Side-chain recognition between a minibinder and a COG2 domain

A helical surface that mixes nonpolar side chains with charged ones poses a problem for any partner, which must cover the hydrocarbon without stranding a charge away from water. Here the surface belongs to a COG complex component COG2 C-terminal domain-containing protein from rosids, and the partner is a 68-residue minibinder. Every structure and every effect on binding described below comes from computation rather than measurement.

The target sequence is MQTFLDGERTSRYLASETKKEILLCAATEITDRYYELASDLVSVSRKTESSLQKIRLSAQRRAGASSDIADNNVSDTDKMCMQLFLDIQEYARNLFALGVEAVNIASYRSLWQCVAPADKQNTIKL

The starting binder sequence is MSKEELIRELKKAIDEFFEPFGPDGLLGSISAYLSSFPNDDFEEYYSRYSRRFRPYFKKLLKLIKKIL

This is the structural model for those sequences.
Amino acid sequence: MQTFLDGERTSRYLASETKKEILLCAATEITDRYYELASDLVSVSRKTESSLQKIRLSAQRRAGASSDIADNNVSDTDKMCMQLFLDIQEYARNLFALGVEAVNIASYRSLWQCVAPADKQNTIKL
Amino acid sequence: MSKEELIRELKKAIDEFFEPFGPDGLLGSISAYLSSFPNDDFEEYYSRYSRRFRPYFKKLLKLIKKIL
Repeated sequence: MQTFLDGERTSRYLASETKKEILLCAATEITDRYYELASDLVSVSRKTESSLQKIRLSAQRRAGASSDIADNNVSDTDKMCMQLFLDIQEYARNLFALGVEAVNIASYRSLWQCVAPADKQNTIKL
Repeated sequence: MSKEELIRELKKAIDEFFEPFGPDGLLGSISAYLSSFPNDDFEEYYSRYSRRFRPYFKKLLKLIKKIL
């Protein structure tokens, strides 16, 4: 029942392998939840963006103004995805610090596909 | 404590940690906020929203490390 530093290295080697398995299991569950939240957030953002675009188009028709100035638009959803893309890279670094390679988790690959820009989709390292 | 019991307790702790961020919590709040925001500062809002997730995942991983 006492847990001190003496003689614990051999015990910790065996517990370390078990802890690594448990850690991977927990990291997989966390990553699954992260993907669920991110995909729902992106879906909500696209629906909101579509509604706001309808309002903007109605305002443009009423004003009769020039409608040719929307050329270099990064949508609000795309801005959100760019930020989430940075977030999941920081998340992967945190997992790596614990000895877990995020790319080996299927839901992390799904998370990457969900938020990474098209030109970055194939930059995920296995 | 057995390996299976420890995994079950960790999954339970993960579920409890994410409960405030489920559909009724964080996602619902963001949806309502975006719908009420007329045209201003959407980029700043989206940036701040994403930053709210970052520290939660870092804290959760630290908690798991302490349990193990």

Mutations are always in the binder. Each mutant is made from, and compared with, the working design, meaning the best one so far.

Ser50 to His together with Leu61 to Tyr underperforms in silico. Leu61, in helix 4, lies against target Tyr91, Asn94, Leu95 and Leu98, while the loop residue Ser50 only grazes the surface. The mutant has no reliable pose. Tyrosine may be too bulky here, but either mutation could be responsible.

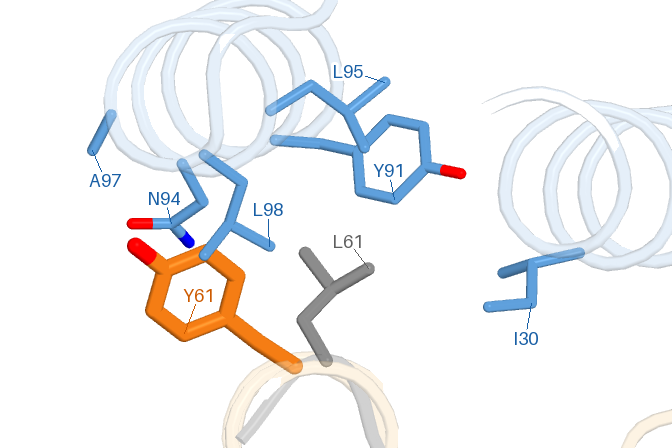
Leu61 to Tyr is laid onto the earlier pose near target Tyr91, Asn94, Leu95 and Leu98, with the old side chain gray, the new one orange and target residues blue. In every panel, a dashed line is a polar contact in that particular model; some don't hold up in repeat predictions, and the text doesn't count them.

With Phe18 to Leu and Leu61 to Ile, computed binding goes down. Phe18, in helix 1, covers target Ile30, Arg33 and Leu37. Removing its ring and shifting the branch point at 61 may disturb two nonpolar contacts, although the mutant cannot be placed with confidence.

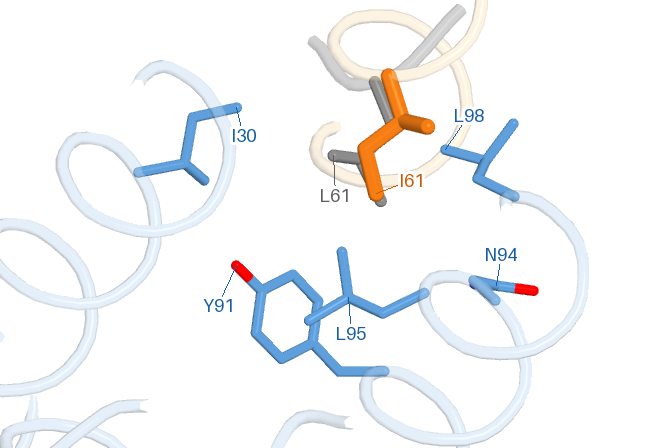
Leu61 to Ile is shown with target Ile30, Tyr91, Asn94, Leu95 and Leu98.

Leu6 to Val gives a predicted gain and is carried forward. Both side chains reach from helix 1 to target Ile22, and binder Phe18 now also meets target Tyr34. The shorter residue may let the helix settle more favorably.

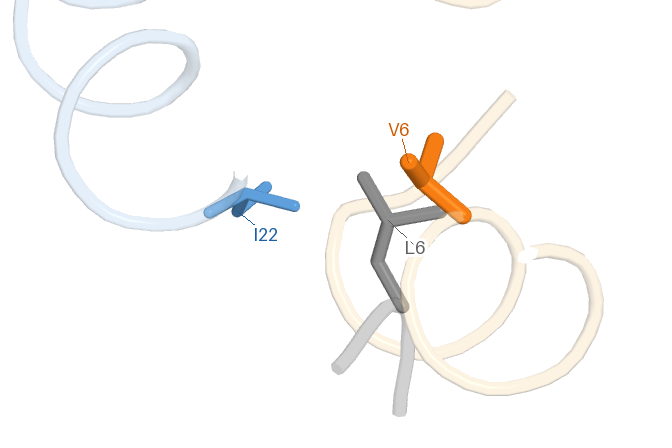
Leu6 to Val is shown beside target Ile22.

Glu43 to Gly is inferior by the score. The glutamate in helix 3 brushes target Lys79, whereas glycine makes no lasting contact. A lost charge attraction or glycine's poor helix propensity could account for this.

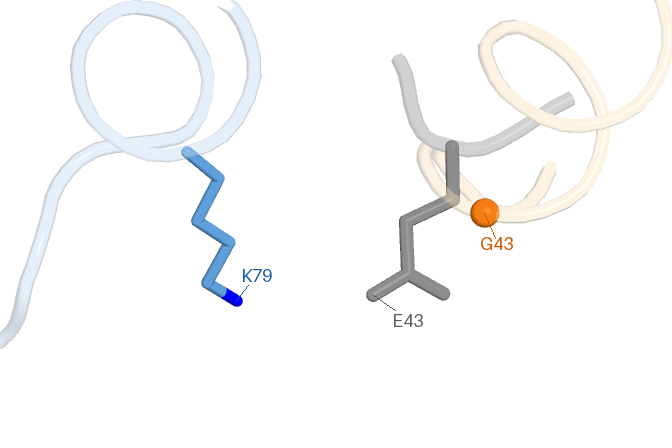
Glu43 to Gly is shown beside target Lys79.

Combining Val6 to Ala with Ile14 to Leu brings a large predicted loss. In the working design, Val6 touches target Ile22, and Ile14, also in helix 1, rests on target Ala26, Glu29 and Ile30. No dependable pose emerges for the mutant, and the two effects cannot be separated.

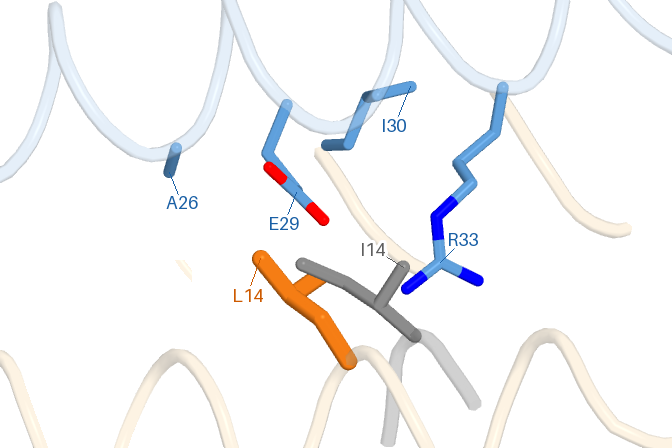
Ile14 to Leu is shown with target Ala26, Glu29, Ile30 and Arg33.

On changing Ser50 to Val, the modelled interaction gets weaker. Serine has no persistent partner at this stage, and valine only skims target Leu84. Binder Leu27 gains target Leu37, but binder Tyr49 leaves target Leu41, so a branched residue may distort this loop.

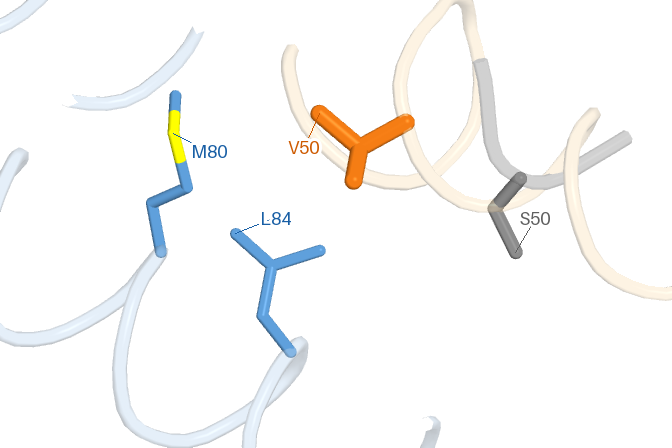
Ser50 to Val is shown with target Met80 and Leu84.

Tyr46 to Arg with Leu68 to Val underperforms in silico. Tyr46, in helix 3, contacts target Met80, Gln83 and Leu84 and hydrogen-bonds to target Asp87, while arginine scarcely reaches Gln83. The terminal Leu68 touches target Lys19, Ile22 and Leu23, with a backbone hydrogen bond to Lys19, while valine retains only Leu23. The binder shifts, and the salt bridge from its Arg54 to target Asp87 breaks. Both mutations plausibly contribute.

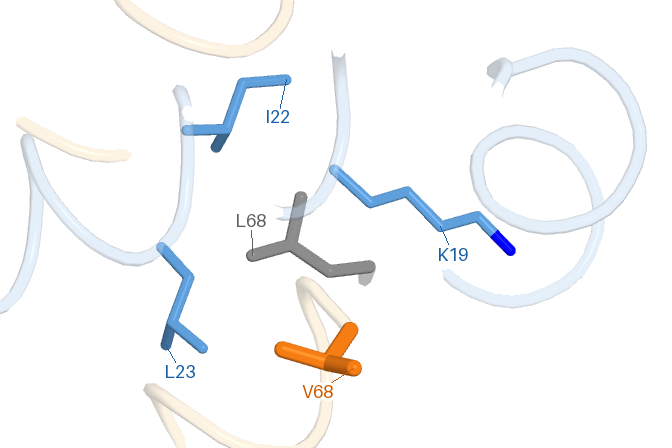
Leu68 to Val is shown with target Lys19, Ile22 and Leu23.

With Arg48 to Met and Arg54 to Ala, computed binding goes up, and both join the working design. Position 48, in helix 3, has no stable target contact before or after. Position 54, in helix 4, trades its salt bridge to target Asp87 for packing against target Glu90. As the pose moves, binder Ser50 and Phe53 gain backbone hydrogen bonds to target Gln83 and Asp87, respectively, and Phe53 meets target Leu84. Alanine may permit a closer approach, though this pair does not isolate its effect.

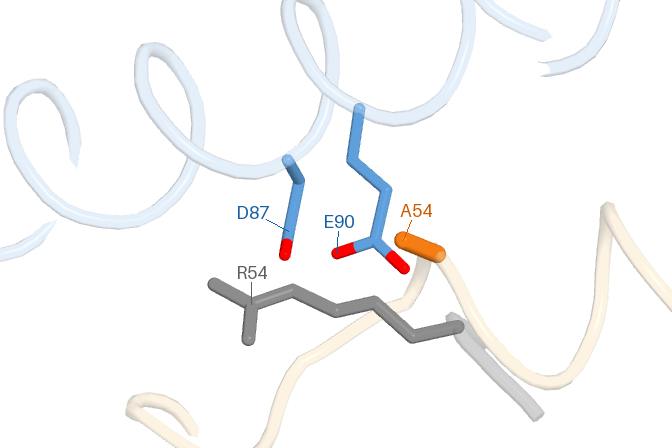
Arg54 to Ala is shown near target Asp87 and Glu90, with the old binder laid onto the new pose.

Pro23 to Val produces a predicted loss. The loop proline has no regular partner, whereas valine meets target Asp40 and Leu41. Helix 1 also gains contacts, although binder Leu61 loses target Asn94. The contacts do not readily explain the result, and proline's rigidity may be what matters.

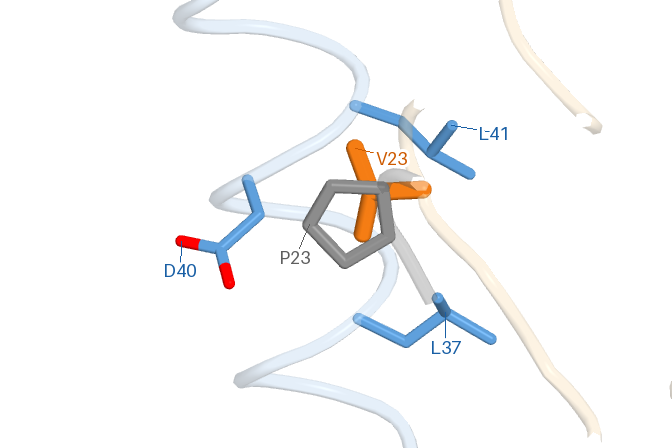
Pro23 to Val is shown near target Leu37, Asp40 and Leu41, with the old binder laid onto the new pose.

Phe18 to Met weakens the modelled interaction. The ring spans target Ile30 and Arg33, but methionine holds only Arg33. Several contacts appear elsewhere, while binder Leu61 again loses target Asn94. A flexible chain seems a poor substitute for a broad aromatic face.

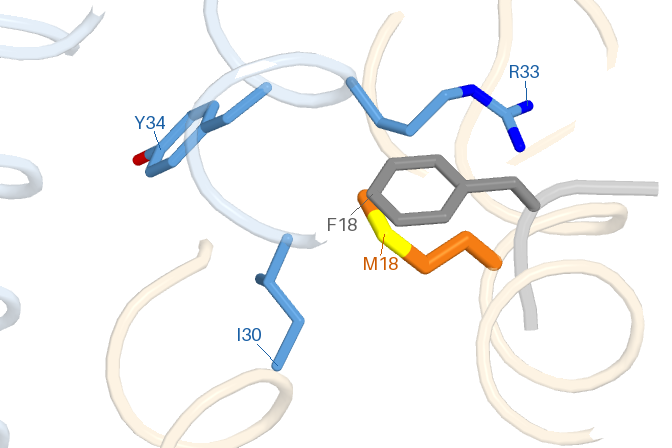
Phe18 to Met is shown with target Ile30, Arg33 and Tyr34.

Arg51 to Thr with Ile64 to Val is superior by the score, and both are kept. The loop arginine only grazes target Asp87, whereas threonine sits against target Asp87 and Glu90. Either residue at 64, in helix 4, lightly touches target Leu23, Ala26 and Ile30. In the shifted pose, binder Phe18 gains target Leu37, binder Phe42 gains target Lys79, and binder Asn39 hydrogen-bonds to target Asn73. The benefit may lie in this overall reseating.

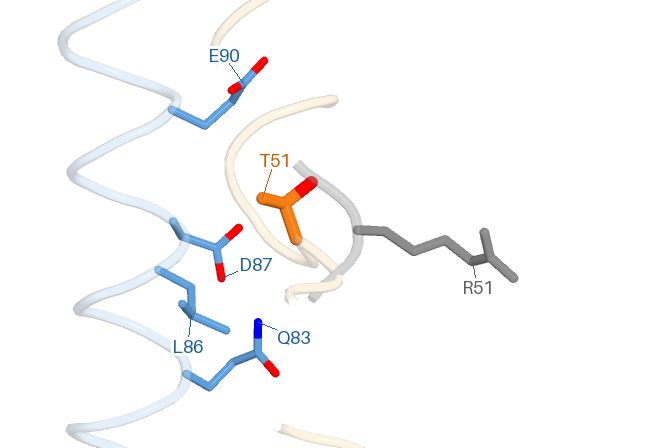
Arg51 to Thr is shown near target Gln83, Leu86, Asp87 and Glu90, with the old binder laid onto the new pose.

After Phe53 to Trp and Lys65 to Phe, both in helix 4, computed binding goes down sharply. Tryptophan preserves the contacts with target Leu84 and Asp87 and adds target Tyr34 and Leu41, while position 65 stays on target Leu98. Binder Tyr45 and Tyr49 lose target Gln83 and Leu86, respectively. These modest changes leave the size of the drop unexplained.

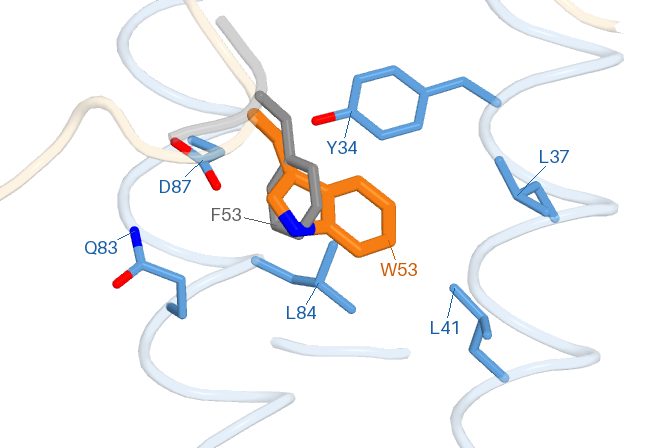
Phe53 to Trp is shown with target Tyr34, Leu41, Leu84 and Asp87.

Leu68 to Ala is inferior by the score. Alanine still touches target Leu23 but gives up target Lys19 and Ile22, including the backbone hydrogen bond. Valine lost the same contacts, which suggests that leucine's reach helps anchor the chain end.

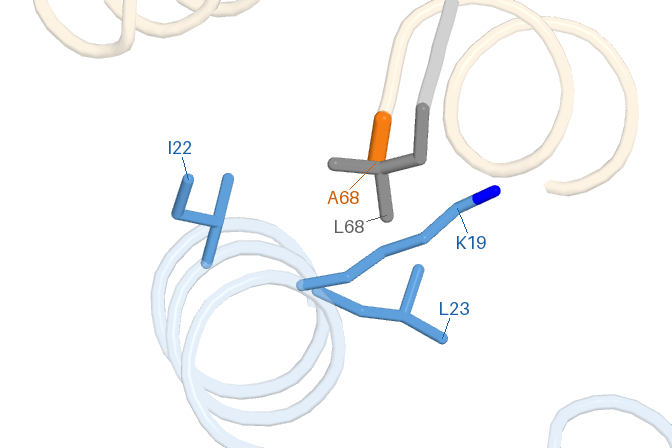
Leu68 to Ala is shown with target Lys19, Ile22 and Leu23.

Pro38 to Ala underperforms in silico. A glancing contact between this loop and target Lys79 disappears, and the pose changes. Some new contacts form, but binder Phe18 and Leu27 both leave target Leu37. The proline probably acts through loop shape.

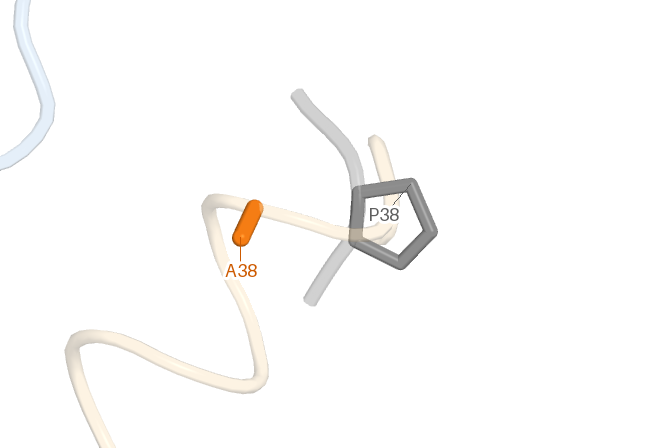
Pro38 to Ala is shown with the old binder laid onto the new pose and no target residue close enough to draw.

Ile14 to Asn makes the modelled interaction much weaker. Isoleucine covers target Ala26, Glu29 and Ile30, and the mutant has no trustworthy pose. Burying a polar amide on this largely nonpolar patch is presumably costly.

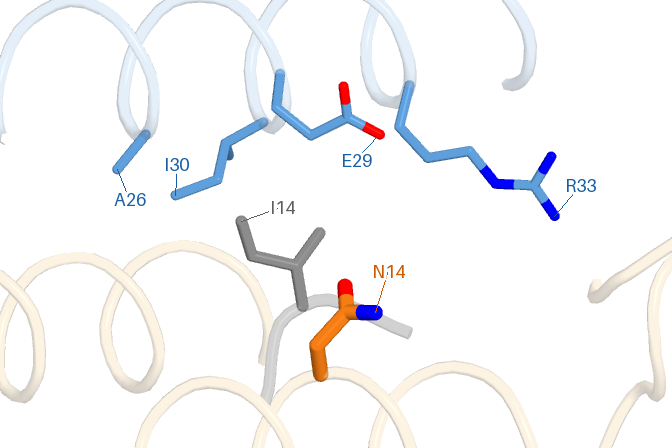
Ile14 to Asn is shown with target Ala26, Glu29, Ile30 and Arg33.

Ala54 to Gln causes a large predicted loss. Glutamine keeps target Glu90 but loses both packing and a backbone hydrogen bond with target Asp87. The binder moves, and despite gains elsewhere its Phe18, Leu34 and Ser35 each lose a contact. Together with the earlier replacement of arginine, this suggests that the position suits a small residue.

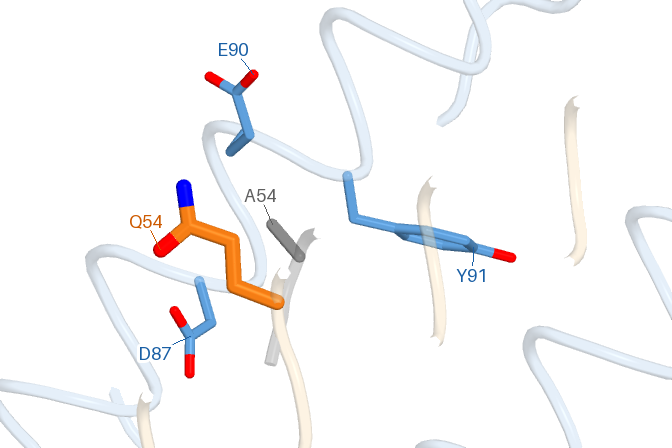
Ala54 to Gln is shown with target Asp87, Glu90 and Tyr91.

Leu26 to Phe outperforms the working design in silico and is retained. Neither residue, in helix 2, contacts the target consistently, although binder Leu34 now reaches target Lys79. The effect appears indirect, perhaps through packing within the binder.

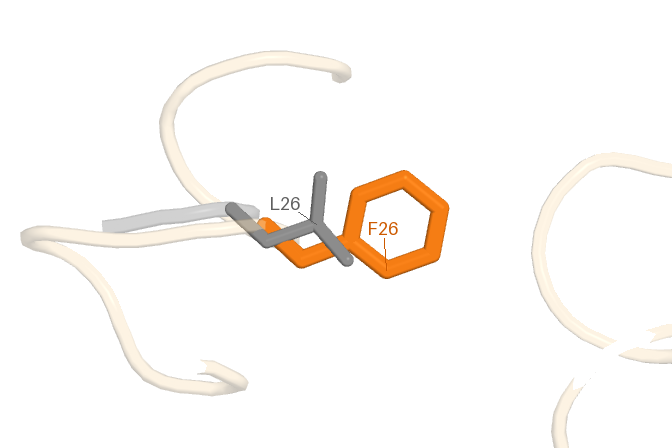
Leu26 to Phe is shown with no target residue close enough to draw.

With Lys3 to Phe and Asn39 to Val, computed binding falls steeply. Position 3, in helix 1, moves from target Thr18 to target Ile22, which binder Val6 no longer touches. Asn39, in helix 3, hydrogen-bonds to target Asn73 and Lys79, whereas valine merely brushes target Val74 and Lys79. Either the lost hydrogen bonds or competition for target Ile22 could be the cause.

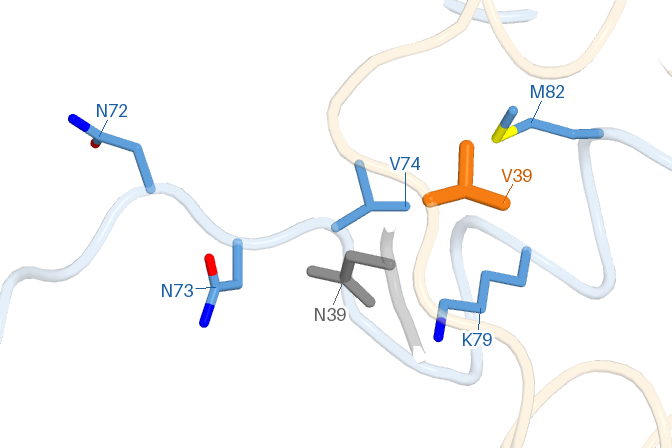
Asn39 to Val is shown with target Asn73, Val74 and Lys79.

The best design overall carries Leu6 to Val, Leu26 to Phe, Arg48 to Met, Arg51 to Thr, Arg54 to Ala and Ile64 to Val. It is far superior to the start by the score, and its interface is predicted with confidence.

Its sequence is MSKEEVIRELKKAIDEFFEPFGPDGFLGSISAYLSSFPNDDFEEYYSMYSTRFAPYFKKLLKLVKKIL

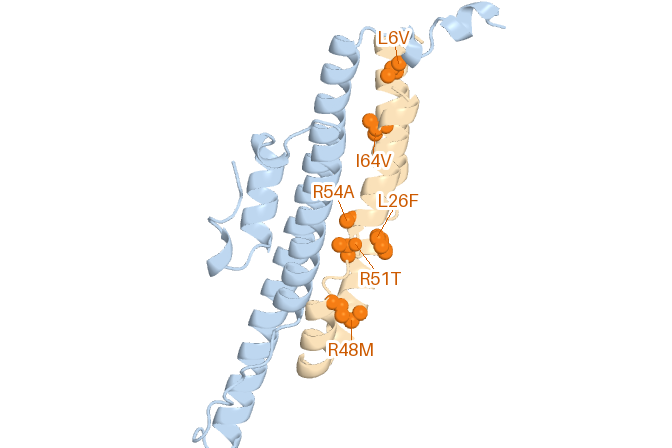
The whole final complex is shown with the target pale blue, the binder pale orange and the side chains that differ from the start as orange spheres.

On this target's nonpolar surface, the predictions favor well-fitted hydrophobic residues: binder Val6 at target Ile22, binder Ile14 at target Ala26 and Ile30, the ring of binder Phe18 across target Ile30, Arg33 and Leu37, and binder Leu68 at target Ile22 and Leu23. Binder Tyr46, Phe53 and Leu61 also line the interface, though they were changed only in double mutants. Beside target Asp87 and Glu90, the predictions favor compact residues that leave room for backbone hydrogen bonds, most clearly binder Ala54 and possibly Thr51. They also appear to favor a hydrogen-bonding side chain at binder position 39.

Away from the main contacts, the preferred binder has phenylalanine at 26 and keeps Pro23, Pro38 and Glu43. The predictions argue against a polar residue at 14, a long one at 54, valine at 50, removal of the ring at 18 and shortening at 68.